# Shaping a minibinder against CheW

The target was the chemotaxis protein CheW from Burkholderiales: MTLTPSDDSTAAQPEITSQRIERRKRLRQFQTDLADRMQQVREQAGALENRLGFVAGQTRWLLDLMEVGEIVPATTITEVPMTKDWFLGLLNIRGNLVGVVDFARFLGQAPTPIENVSRIVTLSPSLGVNCGLLVTQITGFRDAAHMAPISDETDITGNWVGQRYRDNESQEWSSLRLSSLTQDPRFLHIGL

The starting design was a 64-residue minibinder: MTKEEVKKLLEVLEKFGDEIDNENDLMFFFSVMFEIMEAQGGYNPEILTQMIKIYKKFKKKQEQ

Folding the sequences together gives this model.
């Protein structure tokens, strides 16, 4: 696990931690089963899955809704010293600590301004990382079935960049695999 | 960090854990501390103290 290291899951109070891990696994299975059934319904109707579109800096991204937790307005973030400049710090969302990553900055682009349209997109609890991506704006839901897949190379490198598409307005979009991003060492290593 | 240094960090976080009211926050806080200390060259009690103060300040803002 990325921000919660998978190789040190032996953290404090192992018996209590073990019981909570089992409960979380059951909840994740529940969510996974529901998502599978919804996906089967969409495929039976002949439509591809809807994606969540967002802008970070100069690039357009598509998220699998099953990998997304919540979308919240960007509010005051508590800075953490000695961390990478793209790790903005901590935010409380529904009583839990969430680490906030400026995704444009992570990509090497200019910092994302916090404005009325900016949002924090949190990762699904099923991914096991309590973090969210600060994005420039949410563009809405996109149906991948109505976009042309493309195989052109992109300037952005990483195994978390998936299928790319071109929409009817000739805008290019890249799928972002959050499950792969959370395993990328650059994303994991927030310390300076 | 060495195994001994990780053990020291866990012992301190166990005592601090009495003040943390949910397990997810404790695990997340540990992960953040671990990453900072790895980058800074190992266990450092001054960094730990600073981070605990930041967490407490964060929780106070939530309560106001």
């Amino acid at each position: 696990m990325t921000l919660t290291p998978s190789d040190d899951s032996t953290a404090a109070q192992p018996e209590i931690t073990s019981q909570r891990i089992e409960r979380r696994k059951r909840l994740r299975q529940f969510q996974t089963d529901l998502a599978d059934r919804m996906q089967q319904v969409r495929e039976q109707a002949g439509a591809l899955e809807n994606r969540l579109g967002f802008v970070a800096g100069q690039t357009r991204w598509l998220l699998d809704l099953m990998e997304v937790g919540e979308i919240v307005p960007a509010t005051t973030i508590t800075e953490v010293p000695m961390t990478k400049d793209w790790f903005l710090g901590l935010l409380n969302i529904r009583g839990n600590l969430v680490g906030v990553v400026d995704f444009a900055r992570f990509l090497g682009q200019a910092p994302t301004p916090i404005e009325n349209v900016s949002r924090i997109v949190t990762l699904s609890p099923s991914l096991g990382v309590n973090c969210g991506l600060l994005v420039t704006q949410i563009t809405g839901f996109r149906d991948a079935a109505h976009m042309a897949p493309i195989s052109d190379e992109t300037d952005i490198t990483g195994n978390w960049v998936g299928q790319r598409y071109r929409d009817n307005e000739s805008q290019e979009w890249s799928s972002l695999r959050l499950s792969s991003l959370t395993q990328d060492p650059r994303f994991l290593h927030i310390g300076l | 960090m060495t195994k001994e240094e990780v053990k020291k960090l866990l012992e301190v976080l166990e005592k601090f854990g009495d003040e943390i009211d949910n397990e997810n926050d404790l695990m997340f806080f540990f992960s953040v501390m671990f990453e900072i200390m790895e980058a800074q060259g190992g266990y450092n009690p001054e960094i730990l103290t600073q981070m605990i103060k930041i967490y407490k300040k964060f929780k106070k803002k939530q309560e106001q």

The site on CheW combined hydrophobic strand residues (L90, L97, V98) with two loop stretches, T78 to T83 and H189 to L192. The binder initially met this surface with helices 2 and 3. All structures and outcomes here were computed rather than measured.

## Round 1

A to S at position 39, in helix 2, was computed to be unfavorable. The alanine had rested against target G191 and L192, where a polar hydroxyl may fit less well than a methyl group. The variant could not be placed reliably and was dropped.

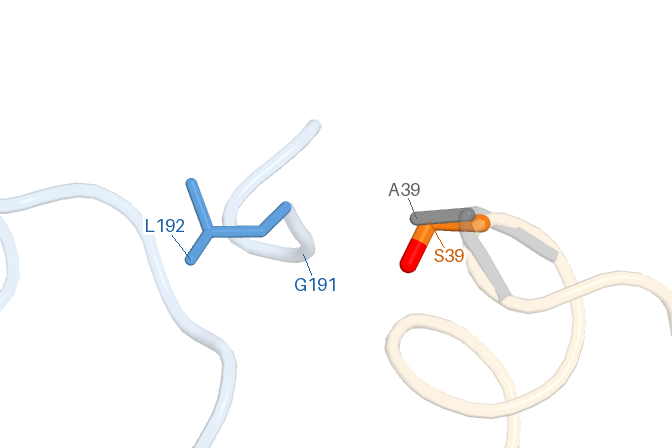
A to S at position 39 near target G191 and L192, with the old side chain gray, the new one orange and target residues blue. Each close-up shows one of several predicted models, with close polar atoms joined by dashes; the discussion ignores those that don't recur across predictions.

## Round 2

Q to E at position 40, in helix 2, was predicted to diminish binding. The glutamine had touched target M82 and hydrogen-bonded to the L192 backbone. Glutamate cannot donate such a bond, a possible explanation, though its placement was uncertain.

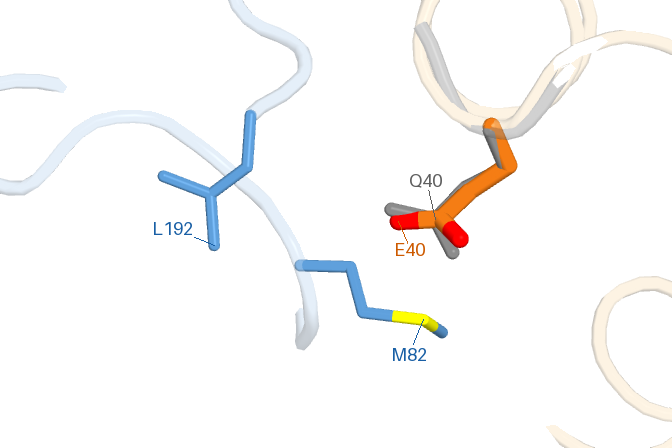
Q to E at position 40 beside target M82 and L192.

## Round 3

M to A at position 27 with Q to E at position 40 made the design less likely to bind, by the model. Binder M27, in helix 2, had no lasting target contact, and trimming it did not rescue the glutamate. No dependable complex emerged.

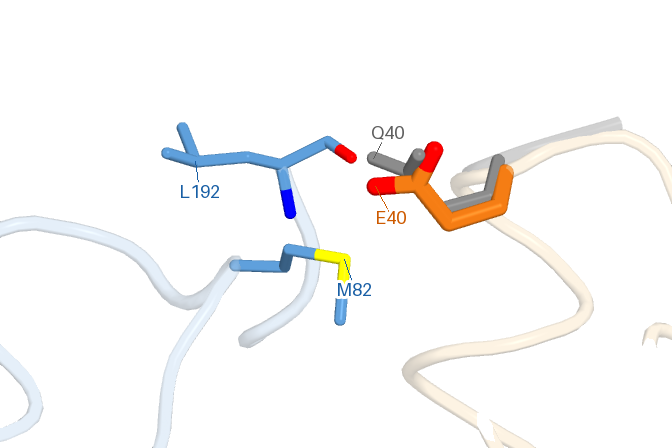
Q to E at position 40, overlaid on the earlier pose, with target M82 and L192.

## Round 4

L to V at position 10, L to F at position 26 and M to H at position 27 were together computed to be unfavorable. None of the original residues, in helices 1 and 2, steadily touched CheW, and the variant's position was unresolved, so contacts offered no explanation.

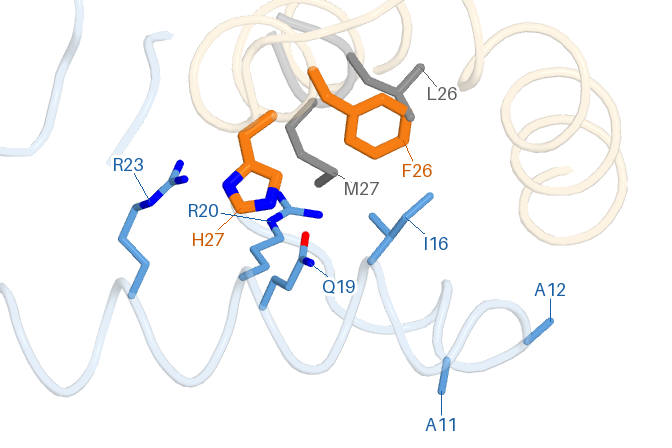
M to H at position 27 and L to F at position 26, with target A11, A12, I16, Q19, R20 and R23.

## Round 5

F to M at position 28, E to A at position 35 and Q to H at position 62 were predicted to diminish binding. Binder F28 had covered the hydrophobic strands, while E35 and Q62 had hydrogen-bonded to target H189 and N92, respectively. With no trustworthy structure for the variant, any of these changes could have been responsible.

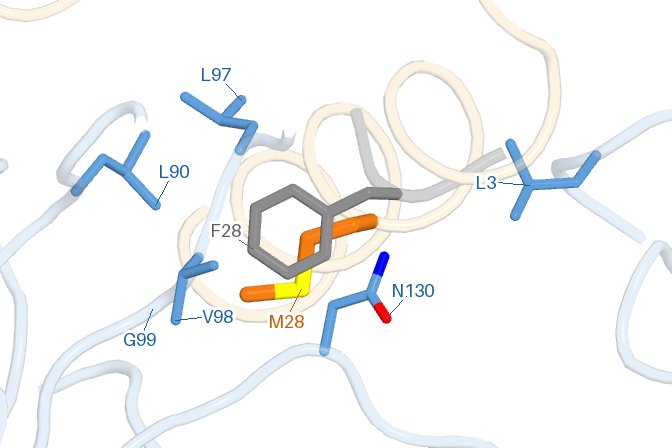
F to M at position 28 among target L90, L97, V98, G99 and N130.

## Round 6

With L to Y at position 26, the design was less likely to bind, by the model. The leucine had no persistent target partner and the variant's placement was doubtful, leaving the result unexplained. The starting design remained the running best.

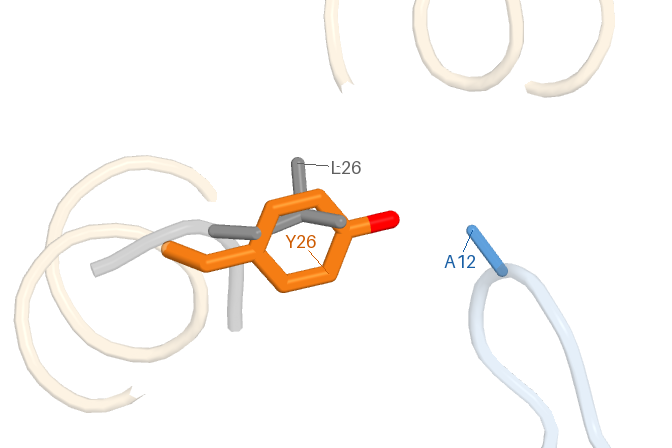
L to Y at position 26, overlaid on the earlier pose, with target A12.

## Round 7

K to E at position 60 and Q to N at position 62, both in helix 3, were computed to be favorable and were kept. Position 60 reversed its charge without engaging CheW. The shorter N62 still touched target N92 but lost the hydrogen bond. The binder shifted, bringing its F58 against target T78 and breaking its N22 bond to target N96. Neither mutation could be credited alone.

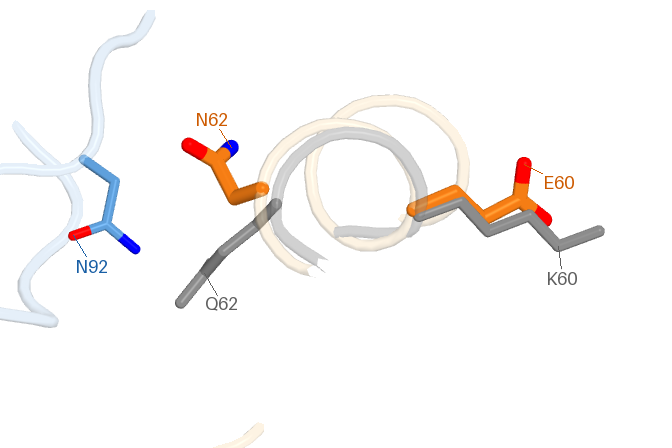
Q to N at position 62 and K to E at position 60, with target N92 and the old binder overlaid on the new pose.

## Round 8

I to F at position 36 and F to L at position 58 were predicted to diminish binding and were discarded. In helix 2, I36 had met target M82 and T83. In helix 3, F58 had spanned target T78, L90, L91, N92 and L97. Crowding at the first position or lost coverage at the second was plausible, but no reliable structure showed either.

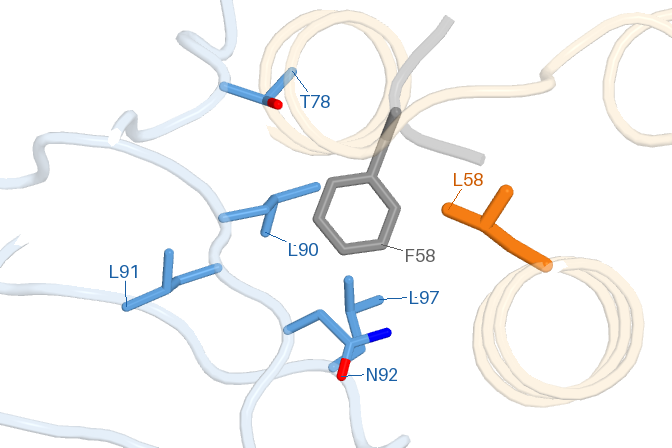
F to L at position 58, overlaid on the earlier pose, with target T78, L90, L91, N92 and L97.

## Round 9

D to N at position 25, in helix 2, was predicted to boost binding and joined the running best. Asparagine kept the hydrogen bond to the target's L97 backbone, added one to the G95 backbone and touched N96. Its amide can donate as well as accept, which probably suited these exposed backbone groups.

The binder also shifted. Its helix 1 residues M1, E5 and K8 took over from I47 and I54 at target P81 and M82, and its E35 lost the bond to target H189.

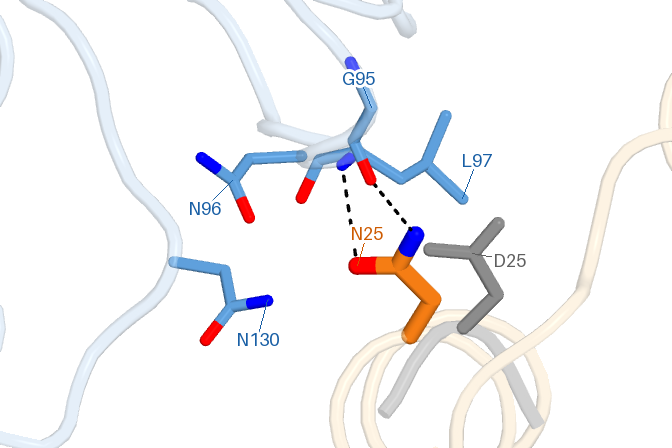
D to N at position 25 beside target G95, N96, L97 and N130.

## Round 10

E to D at position 35, in helix 2, made the design more likely to bind, by the model, and was retained. Glutamate had only grazed target L188 to G191. Aspartate settled against H189 and I190, hydrogen-bonding to H189 and to the backbone of I190 and G191. The shorter side chain apparently positioned the same charge better.

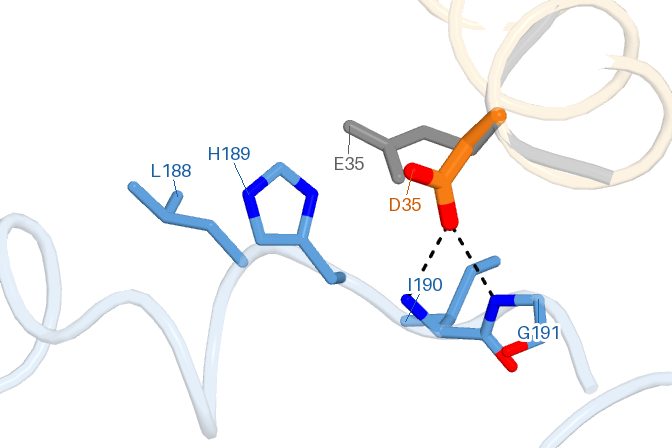
E to D at position 35, with target L188 to G191 and the old binder overlaid on the new pose.

## Round 11

L to H at position 9 and T to E at position 49 were computed to be favorable and were carried forward. In helix 1, histidine preserved the contacts with target P81 and M82 and added a hydrogen bond to the P81 backbone, while binder M1 and I36 let go of M82. Position 49, in helix 3, had no regular target partner, so the new bond was a plausible, though not isolated, cause.

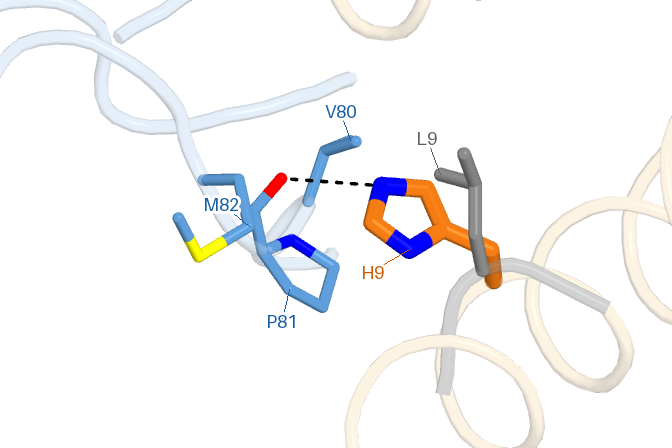
L to H at position 9 beside target V80, P81 and M82.

## Round 12

F to L at position 28, in helix 2, was predicted to diminish binding sharply. The ring had reached target L90, L97, V98, G99 and N130, whereas leucine reached only L97 and V98. The binder moved, separating its F29 from target L97 and its Q40 from target M82. This patch seemed to need a broad side chain as well as a hydrophobic one, and phenylalanine stayed.

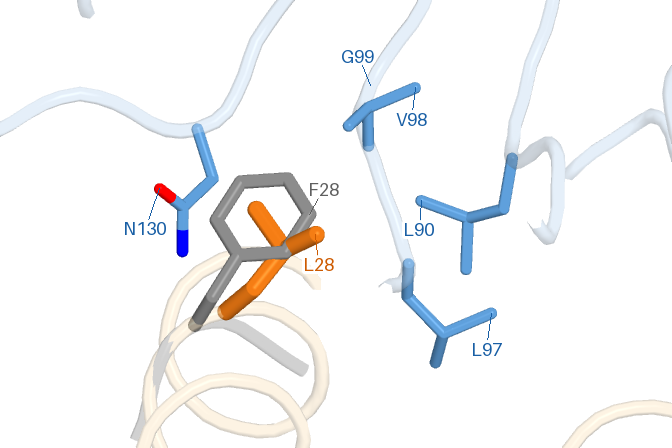
F to L at position 28 among target L90, L97, V98, G99 and N130.

## Round 13

E to Y at position 5, F to L at position 28 and A to N at position 39 were computed to be strongly unfavorable. Binder Y5 still met target M82, and N39 gained a hydrogen bond to the target's G191 backbone. However, leucine again covered less of the strands, and binder D35 lost its bond to target H189 and its close fit against H189 and I190. None of the mutations was kept.

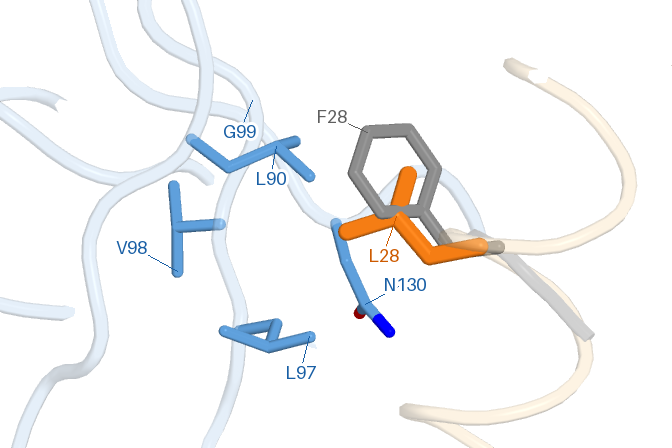
F to L at position 28, with target L90, L97, V98, G99 and N130 and the old binder overlaid on the new pose.

## Round 14

A to F at position 39 left the design far less likely to bind, by the model, and was rejected. The ring kept alanine's contacts with target G191 and L192 and added H189, so lost contacts were not the explanation. Its bulk may have strained the fit against the end of the target chain.

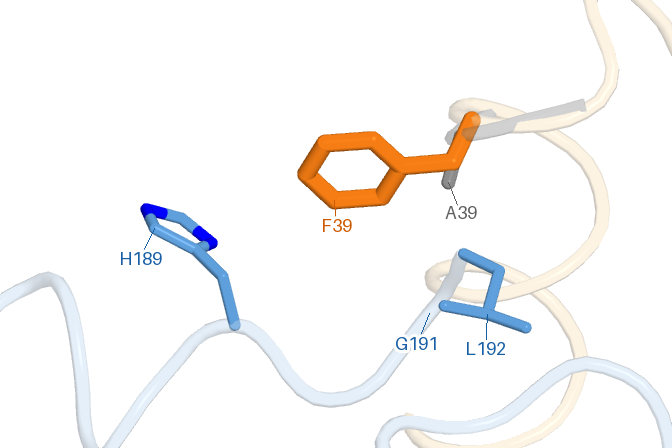
A to F at position 39 beside target H189, G191 and L192.

## Round 15

E to D at position 5, V to I at position 12 and F to L at position 29 were predicted to boost binding, giving a new running best. In helix 1, D5 stayed against target M82, and the larger I12 rested on target V80, which valine had only brushed. In helix 2, L29 kept target L97 but gave up L90. Better filling near V80 may have helped, though it was not tested alone.

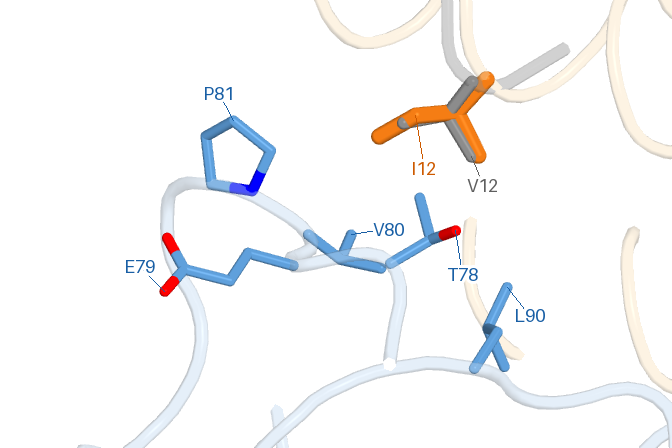
V to I at position 12 near target T78 to P81 and L90.

## Round 16

K to E at position 15, in helix 1, was computed to be highly unfavorable and was not kept. Lysine had skimmed target T78, and glutamate hydrogen-bonded to it, so the contacts did not explain the loss. Reversing the charge may have cost more than the bond returned.

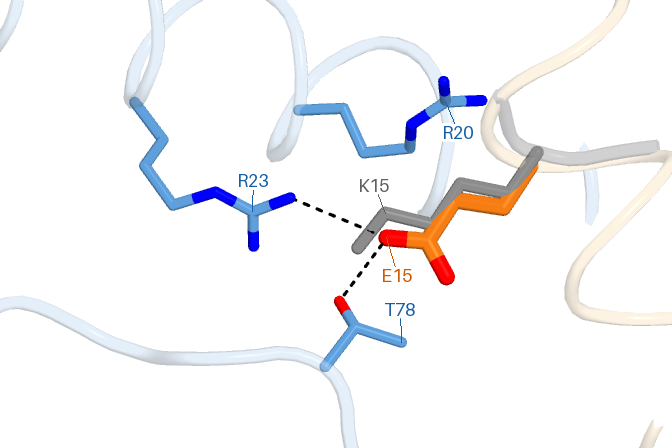
K to E at position 15, with target R20, R23 and T78 and the old binder overlaid on the new pose.

## What CheW wants from a binder

The overall best came from round 15 and was, by the model, far more likely to bind than the start, with a confidently predicted interface: MTKEDVKKHLEILEKFGDEIDNENNLMFLFSVMFDIMEAQGGYNPEILEQMIKIYKKFKEKNEQ

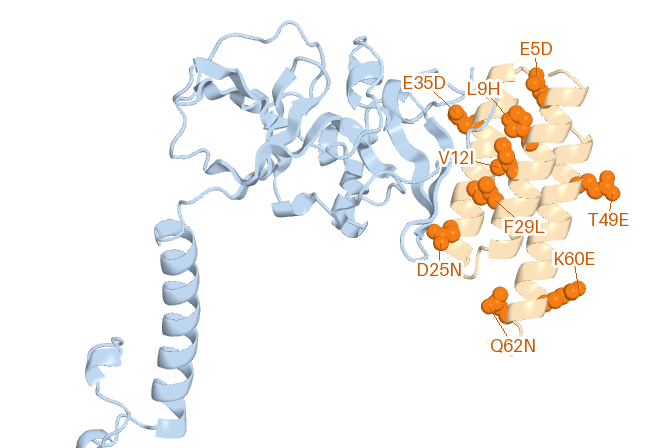
The final complex, with CheW pale blue, the binder pale orange and side chains that differ from the start as orange spheres.

The predictions favored an interface carried by binder helices 1 and 2. At its center, the broad aromatic F28 covered the target's hydrophobic strands, supported by binder F16 and L29. Binder H9 and I12 fitted the target's V80 to M82 loop, offering a backbone hydrogen bond and hydrophobic bulk, although both arrived alongside other mutations.

Around that center, the predictions favored polar groups matched to the target backbone: a neutral amide at binder position 25, a short carboxylate at 35 and glutamine at 40, with a small, nonpolar alanine at 39. They argued against shrinking F28 to leucine, putting polar or bulky side chains at 39, and placing glutamate at 15 or 40.